A nanobody against the acidic helices of a Paeniclostridium protein

A lone tryptophan lay among aspartates and glutamates on a largely helical face of the target, a putative DNA packaging protein from Paeniclostridium. A nanobody was modelled against this face and mutated in successive rounds, each starting from the running best. All structures and effects reported here were predicted by computation and, however plausible, were not verified by experiment.

Target sequence: MILTLEETKKFLKVDFDDDDEDIQDCIDAAEEYLKDATGKEFTSENKRAKRYCKILVNEWYKDKGLMEEEKRKKRVRFSLQTIMTQLKYGD

Starting nanobody: QVQLQESGGGLVQAGGSLRLSCAASGNISHTNIMGWYRQAPGKEREFVAAIFRSGRSNYADSVKGRFTISRDNAKNTVYLQMNSLKPEDTAVYYCASAAGTYWGQGTQVTVSS

Structure prediction before any mutation:
Amino acid sequence: MILTLEETKKFLKVDFDDDDEDIQDCIDAAEEYLKDATGKEFTSENKRAKRYCKILVNEWYKDKGLMEEEKRKKRVRFSLQTIMTQLKYGD
Amino acid sequence: QVQLQESGGGLVQAGGSLRLSCAASGNISHTNIMGWYRQAPGKEREFVAAIFRSGRSNYADSVKGRFTISRDNAKNTVYLQMNSLKPEDTAVYYCASAAGTYWGQGTQVTVSS
Repeated sequence: MILTLEETKKFLKVDFDDDDEDIQDCIDAAEEYLKDATGKEFTSENKRAKRYCKILVNEWYKDKGLMEEEKRKKRVRFSLQTIMTQLKYGD
Repeated sequence: QVQLQESGGGLVQAGGSLRLSCAASGNISHTNIMGWYRQAPGKEREFVAAIFRSGRSNYADSVKGRFTISRDNAKNTVYLQMNSLKPEDTAVYYCASAAGTYWGQGTQVTVSS
């Protein structure tokens, strides 16, 4: 487990419980993606894995599940590619 | 891992409708967020719509009001109802899970003028 629901709600600035299922779905999807893409399992102790999951969850939850602008998509994609390289090969 | 199978593509006249289906099998924990992307010849693959298990959905601006994404969680199947189709909607449509981690093989949609 990399992210908890409560810490995720804090960084998303969500004060209510109505979206808990959707937020947990985002967390689960991000953690499964990292496991599948790297072949590794991470914990909350890995700060890069945590940052990667936070970026994915934020894009899926706040950006209506997707990156709509080409420029924003490119910046987010670049950040994710950089972190993924570090997770695969830097540790 | 999850397997995704699209169906429902075809040839349709402008103004017409098609309904795409995407059946998911395997590890359904990968189906928490499902979506549709499309790729026209010579273009990059682009987002069309996404849907959560809760039914919350999002759309690209180019399809809002014309396309409706829905899902049947009991069947692990996602649908894309495409109405008021235009020639510029012509593309291969891909079902995707976990924001593009797993992809189907695609189904061709061709809209004639």

Residues were numbered sequentially along each chain, without an antibody numbering scheme, and all mutations were in the binder. Initially, CDR2 lay against target D22, D25 and Y61, CDR1 reached target C26, E32 and the tryptophan, W60, and CDR3 met target Y33, D36 and W60.

In round 1, S54N in CDR2 probably impaired binding, according to the prediction. The serine had formed a hydrogen bond with target D22. Asparagine can also donate one, but may have been too long for that geometry. The variant could not be placed reliably, and the starting design was kept.

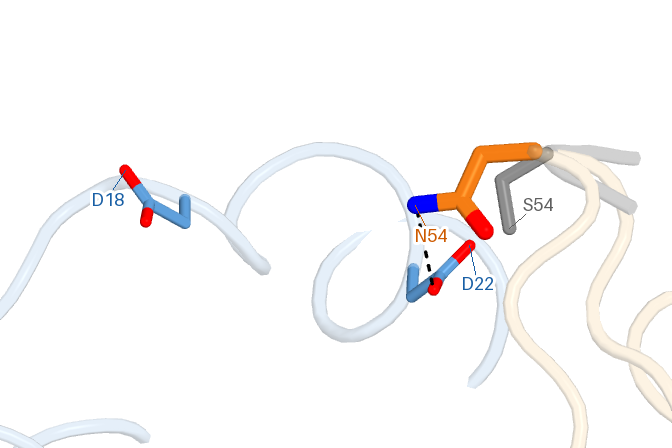
S54N near target D18 and D22, with the old side chain gray, the new one orange and target residues blue. These views use one predicted model apiece and draw its polar contacts as dashes; the text goes by what most predictions agree on, which may be fewer bonds.

The I33V and S54L variant of round 2, modelled with the target, was seemingly a weaker binder. In CDR1, I33 had rested against target C26 and W60. Valine shortened that side chain, while leucine removed the hydroxyl that bonded to target D22. No dependable pose emerged, and neither mutation could be singled out.

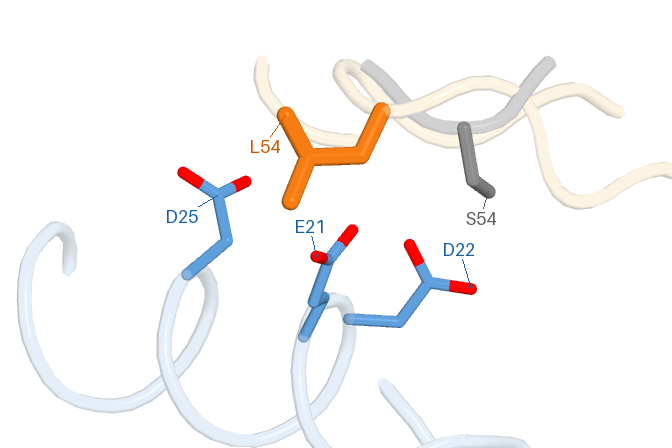
S54L beside target E21, D22 and D25.

Benchmarked against the running best, I33T in round 3 ranked lower for predicted binding. Its placement was uncertain, but the smaller, more polar threonine was presumably a poorer partner for target C26 and W60.

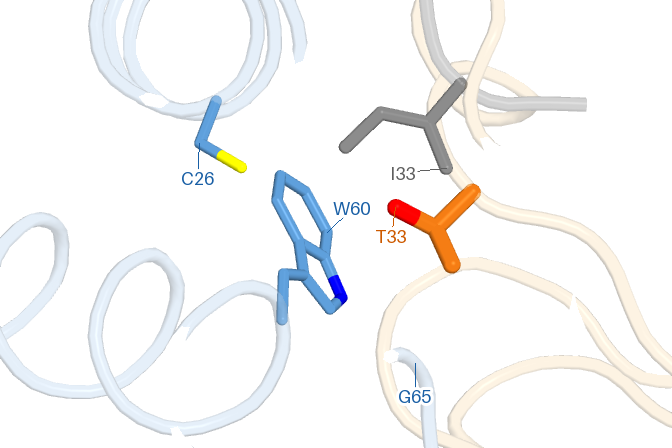
I33T with target C26, W60 and G65.

Round 4 introduced R53Y in CDR2, which was predicted to impair binding. The arginine had formed a salt bridge with target D25, which neutral tyrosine could not reproduce. Lost charge was the likely cause, although the variant's own contacts were unresolved.

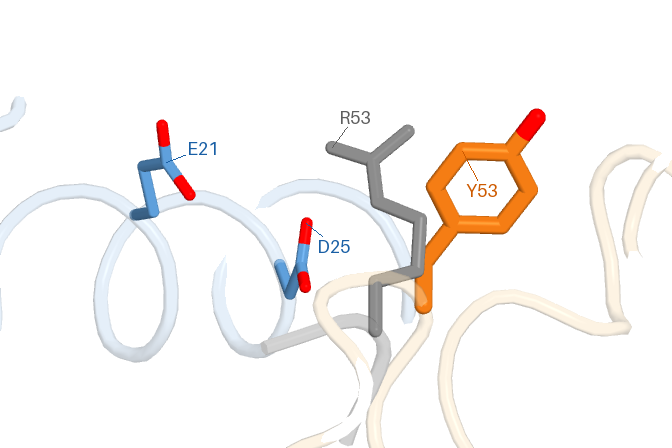
R53Y near target E21 and D25.

Modelled in complex, the F52L variant of round 5 appeared to bind more weakly. This CDR2 phenylalanine had lain against target D22 and C26. Leucine may have lacked the broad, flat surface needed there, but no trustworthy pose was available to check.

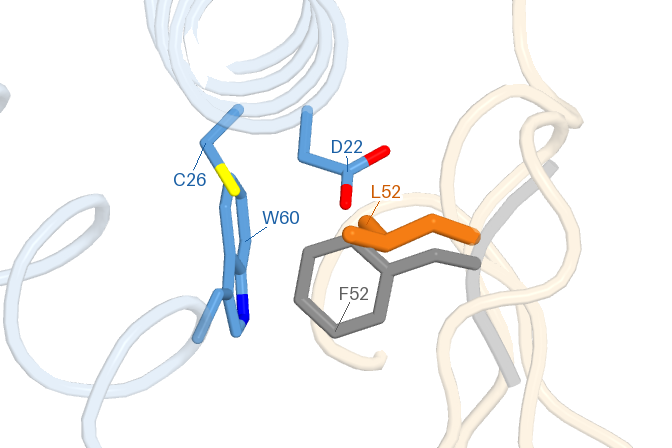
F52L with target D22, C26 and W60.

In round 6, S54E ranked below the running best for computed binding. Glutamate replaced a hydrogen-bond donor to target D22 with a like charge, and the pose became uncertain. Repulsion was plausible, though the result with neutral asparagine suggested that losing the small hydroxyl mattered in itself.

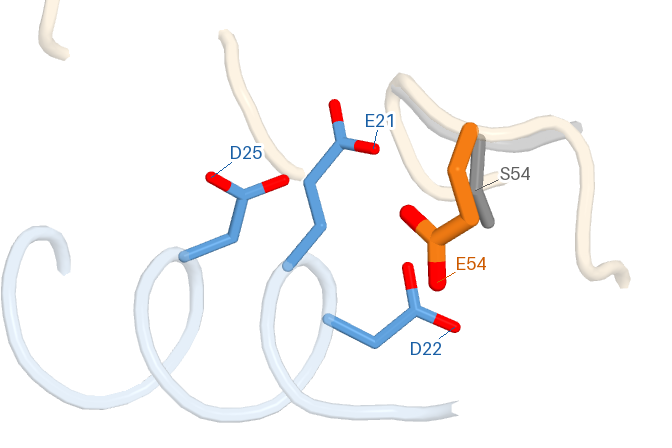
S54E, laid onto the earlier design's pose, near target E21, D22 and D25.

Round 7 paired H30R with I33H, which probably impaired binding in the model. Binder H30 had leaned on target E32, where arginine might seem suitable, but the other mutation put a polar ring in place of the isoleucine against target C26 and W60. The complex was poorly defined and the effects inseparable. The starting design remained the running best.

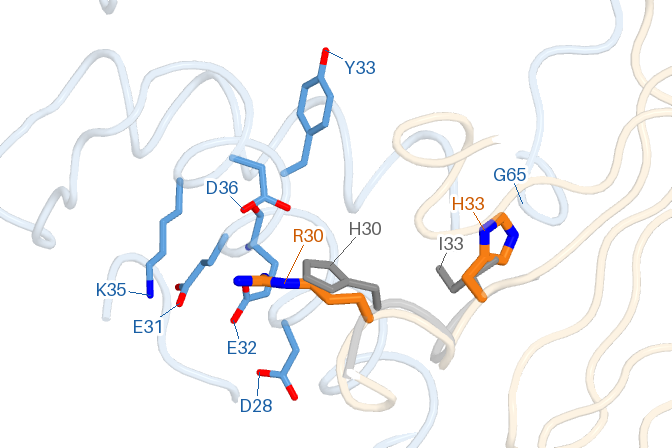
H30R and I33H, laid onto the earlier design's pose, with target D28, E32, Y33 and D36.

The H30Y and A98L variant of round 8, modelled with the target, was seemingly a stronger binder. Where histidine had met target E32, the tyrosine lay against target Y33 and formed hydrogen bonds with its backbone and with target D36. In CDR3, A98 had only grazed target A29 and W60, whereas leucine pressed against W60 and bonded to it through the backbone.

Elsewhere, binder S29 gained a hydrogen bond to target E32, and R56 a salt bridge to target D19. Binder F52, R56 and Y102 lost their respective interactions with target C26, Y61 and D36. Fuller coverage of target Y33 and W60 may have outweighed these losses, though neither mutation could be credited alone. Both were carried forward.

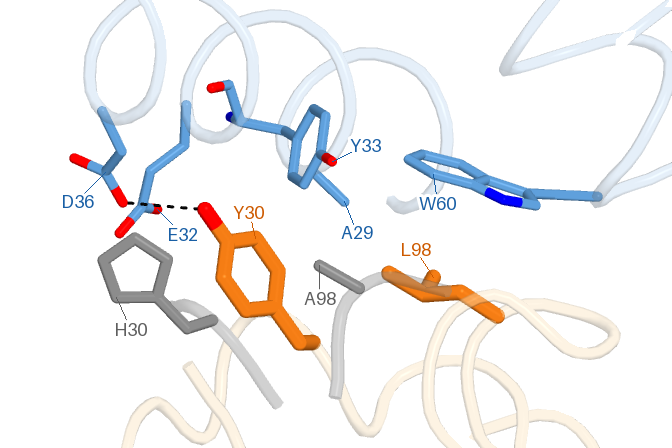
H30Y and A98L with target A29, E32, Y33, D36 and W60.

Against this new running best, S29Y in round 9 ranked higher for predicted binding. This CDR1 position traded its hydrogen bond to target E32 for packing against D28 and E32, suggesting that even acidic side chains offered useful surface to a ring. Binder N27 also met target E32, and R53 added a salt bridge to target E21, while Y30 lost its bond to the target backbone. The mutation was retained.

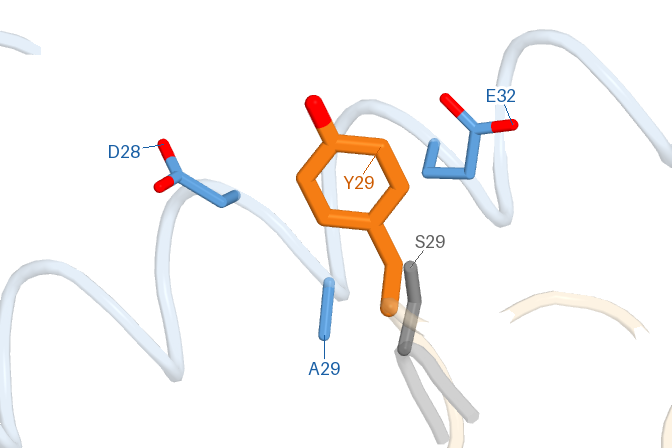
S29Y beside target D28, A29 and E32.

In round 10, Y30A was predicted to weaken binding. The tyrosine had covered target E32 and Y33 and bonded to D36, whereas alanine, apparently too short, held no lasting contact. The bridge from binder R53 to target E21 also disappeared, and the tyrosine was kept.

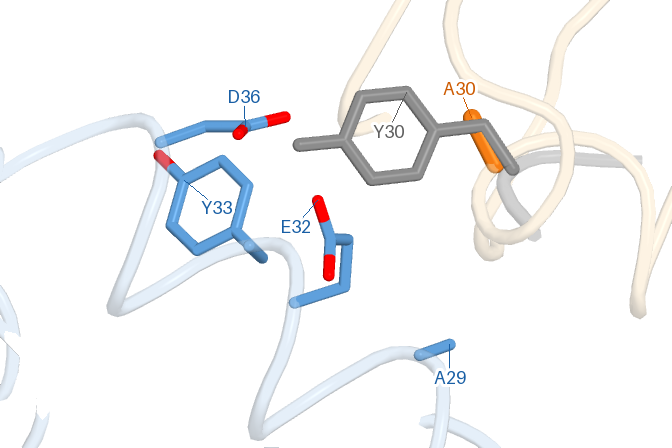
Y30A with target A29, E32, Y33 and D36.

Round 11 returned to R53Y, and the modelled variant seemed a weaker binder than the running best. Arginine had bridged target E21 and D25, while tyrosine merely brushed D25. This supported the inference from round 4 that positive charge mattered here.

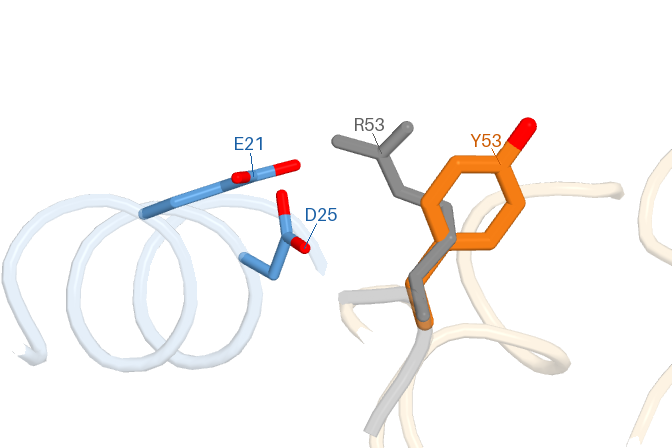
R53Y beside target E21 and D25.

Compared with the running best, R56L in round 12 ranked lower for computed binding. This CDR2 arginine had formed salt bridges with target D19 and D22. Leucine still touched D22, and binder F47 gained contact with target L66, but nonpolar packing apparently did not compensate for the lost charge pairs.

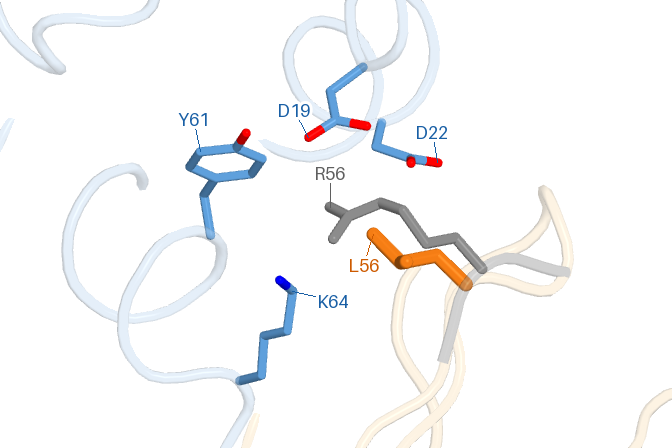
R56L with target D19, D22, Y61 and K64.

Round 13 combined I33V and Y102L, which were predicted to impair binding severely. Valine did not sustain the isoleucine's contacts with target C26 and W60, nor leucine the CDR3 tyrosine's contact with target Y33. Binder R53 also lost target E21. Uncovering two patches at once may have explained the large drop, though each mutation's share was unknown.

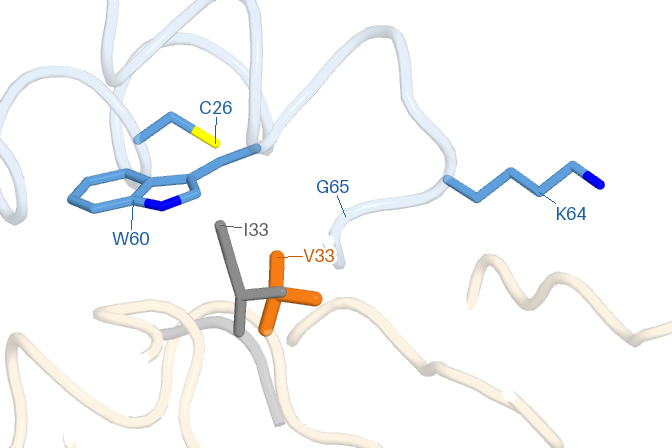
I33V near target C26, W60, K64 and G65.

The R53L and S54F variant of round 14 was, as modelled, seemingly a far weaker binder. Two hydrophobic side chains replaced the salt bridges to target E21 and D25 and the hydrogen bond to D22. The variant had no reliable pose, plausibly because this acidic cluster had lost polar partners.

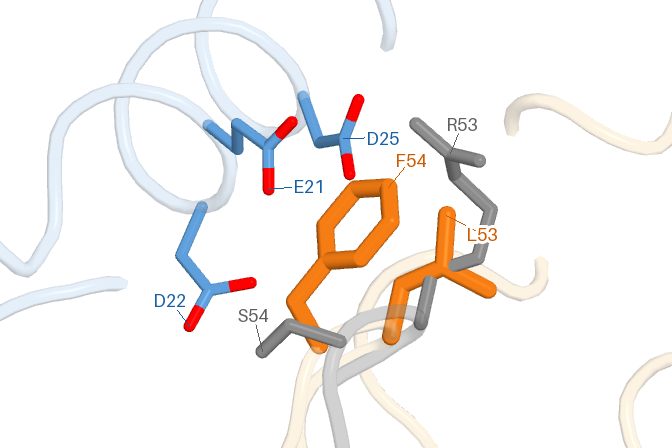
R53L and S54F with target E21, D22 and D25.

Benchmarked against the running best, F52L with N58L in round 15 ranked far lower for predicted binding. In CDR2, F52 had contacted target D22 and Y61, and N58 target K64. The new contacts could not be established. F52L had already fared poorly alone, but in a different background, so the contribution of N58L remained unclear.

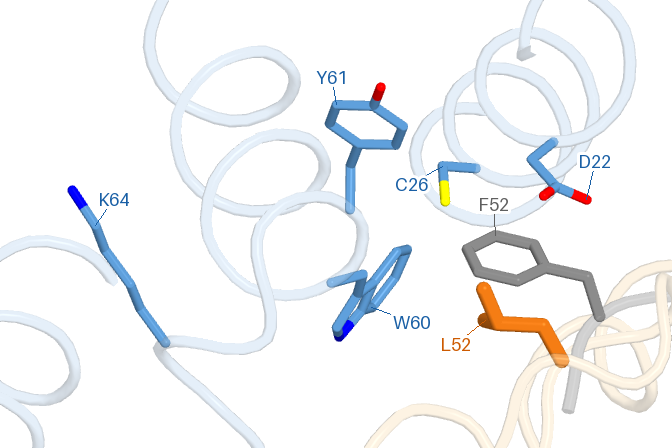
F52L among target D22, C26, W60, Y61 and K64.

In round 16, Y30I with A50W probably weakened the modelled interaction. Isoleucine kept none of the tyrosine's contacts with target E32, Y33 and D36. In CDR2, A50 had made no consistent contact, and tryptophan only skimmed target W60, seemingly too little in return. The round 9 design remained the running best.

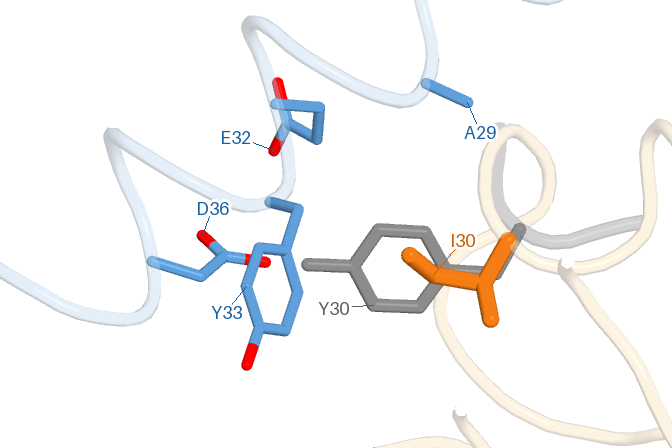
Y30I near target A29, E32, Y33 and D36.

The T101I variant of round 17, modelled in complex, appeared to be a stronger binder. This CDR3 threonine had scarcely reached target Y33 and W60, whereas isoleucine settled against both, presumably because its larger, nonpolar side chain suited the rings. Binder F47 gained contact with target L66, while F52 lost target Y61 and R56 its bridge to target D19. The mutation was kept.

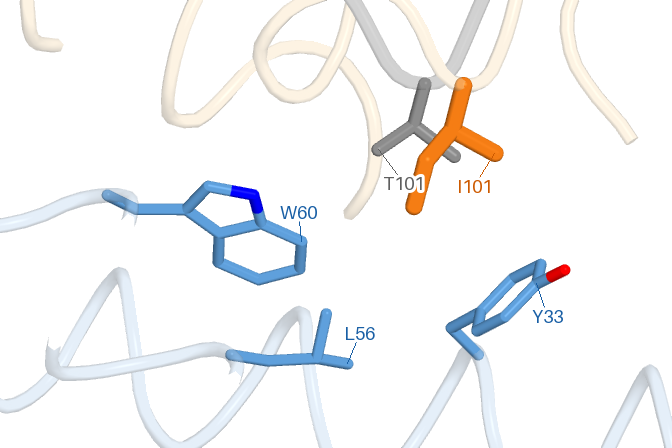
T101I with target Y33, L56 and W60.

The best design overall thus carried S29Y, H30Y, A98L and T101I. It ranked far above the start for predicted binding, although its interface was modelled with only moderate confidence.

Final nanobody: QVQLQESGGGLVQAGGSLRLSCAASGNIYYTNIMGWYRQAPGKEREFVAAIFRSGRSNYADSVKGRFTISRDNAKNTVYLQMNSLKPEDTAVYYCASLAGIYWGQGTQVTVSS

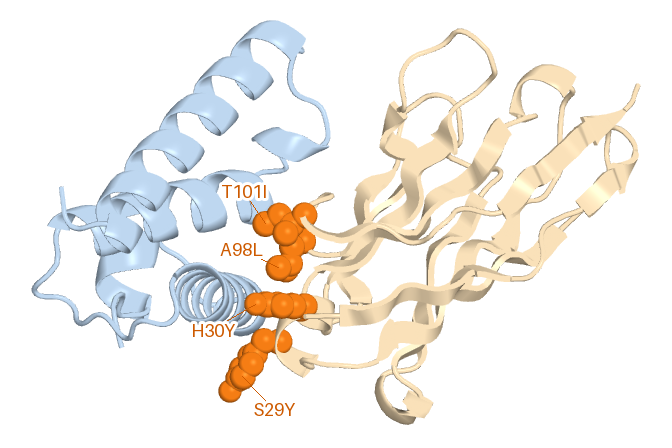
The final complex, with the target pale blue, the binder pale orange and side chains that differ from the start as orange spheres.

Taken together, the predictions favored a binder that covered the target's aromatic residues and supplied polar partners to its acidic cluster. Binder I33, L98 and I101 placed sizeable aliphatic side chains against target W60, with I101 and Y102 also meeting target Y33. Tyrosines at binder positions 29 and 30 covered the target helix from D28 to D36. In CDR2, the preference was for an aromatic ring at 52, arginines at 53 and 56 facing target E21, D22 and D25, and a small hydrogen-bond donor at 54. Support for binder L98 and Y102 came only from paired mutations. The predictions argued against shrinking binder position 33 or making it polar, removing the rings at 30 or 52, neutralizing either arginine, and placing a larger or acidic side chain at 54.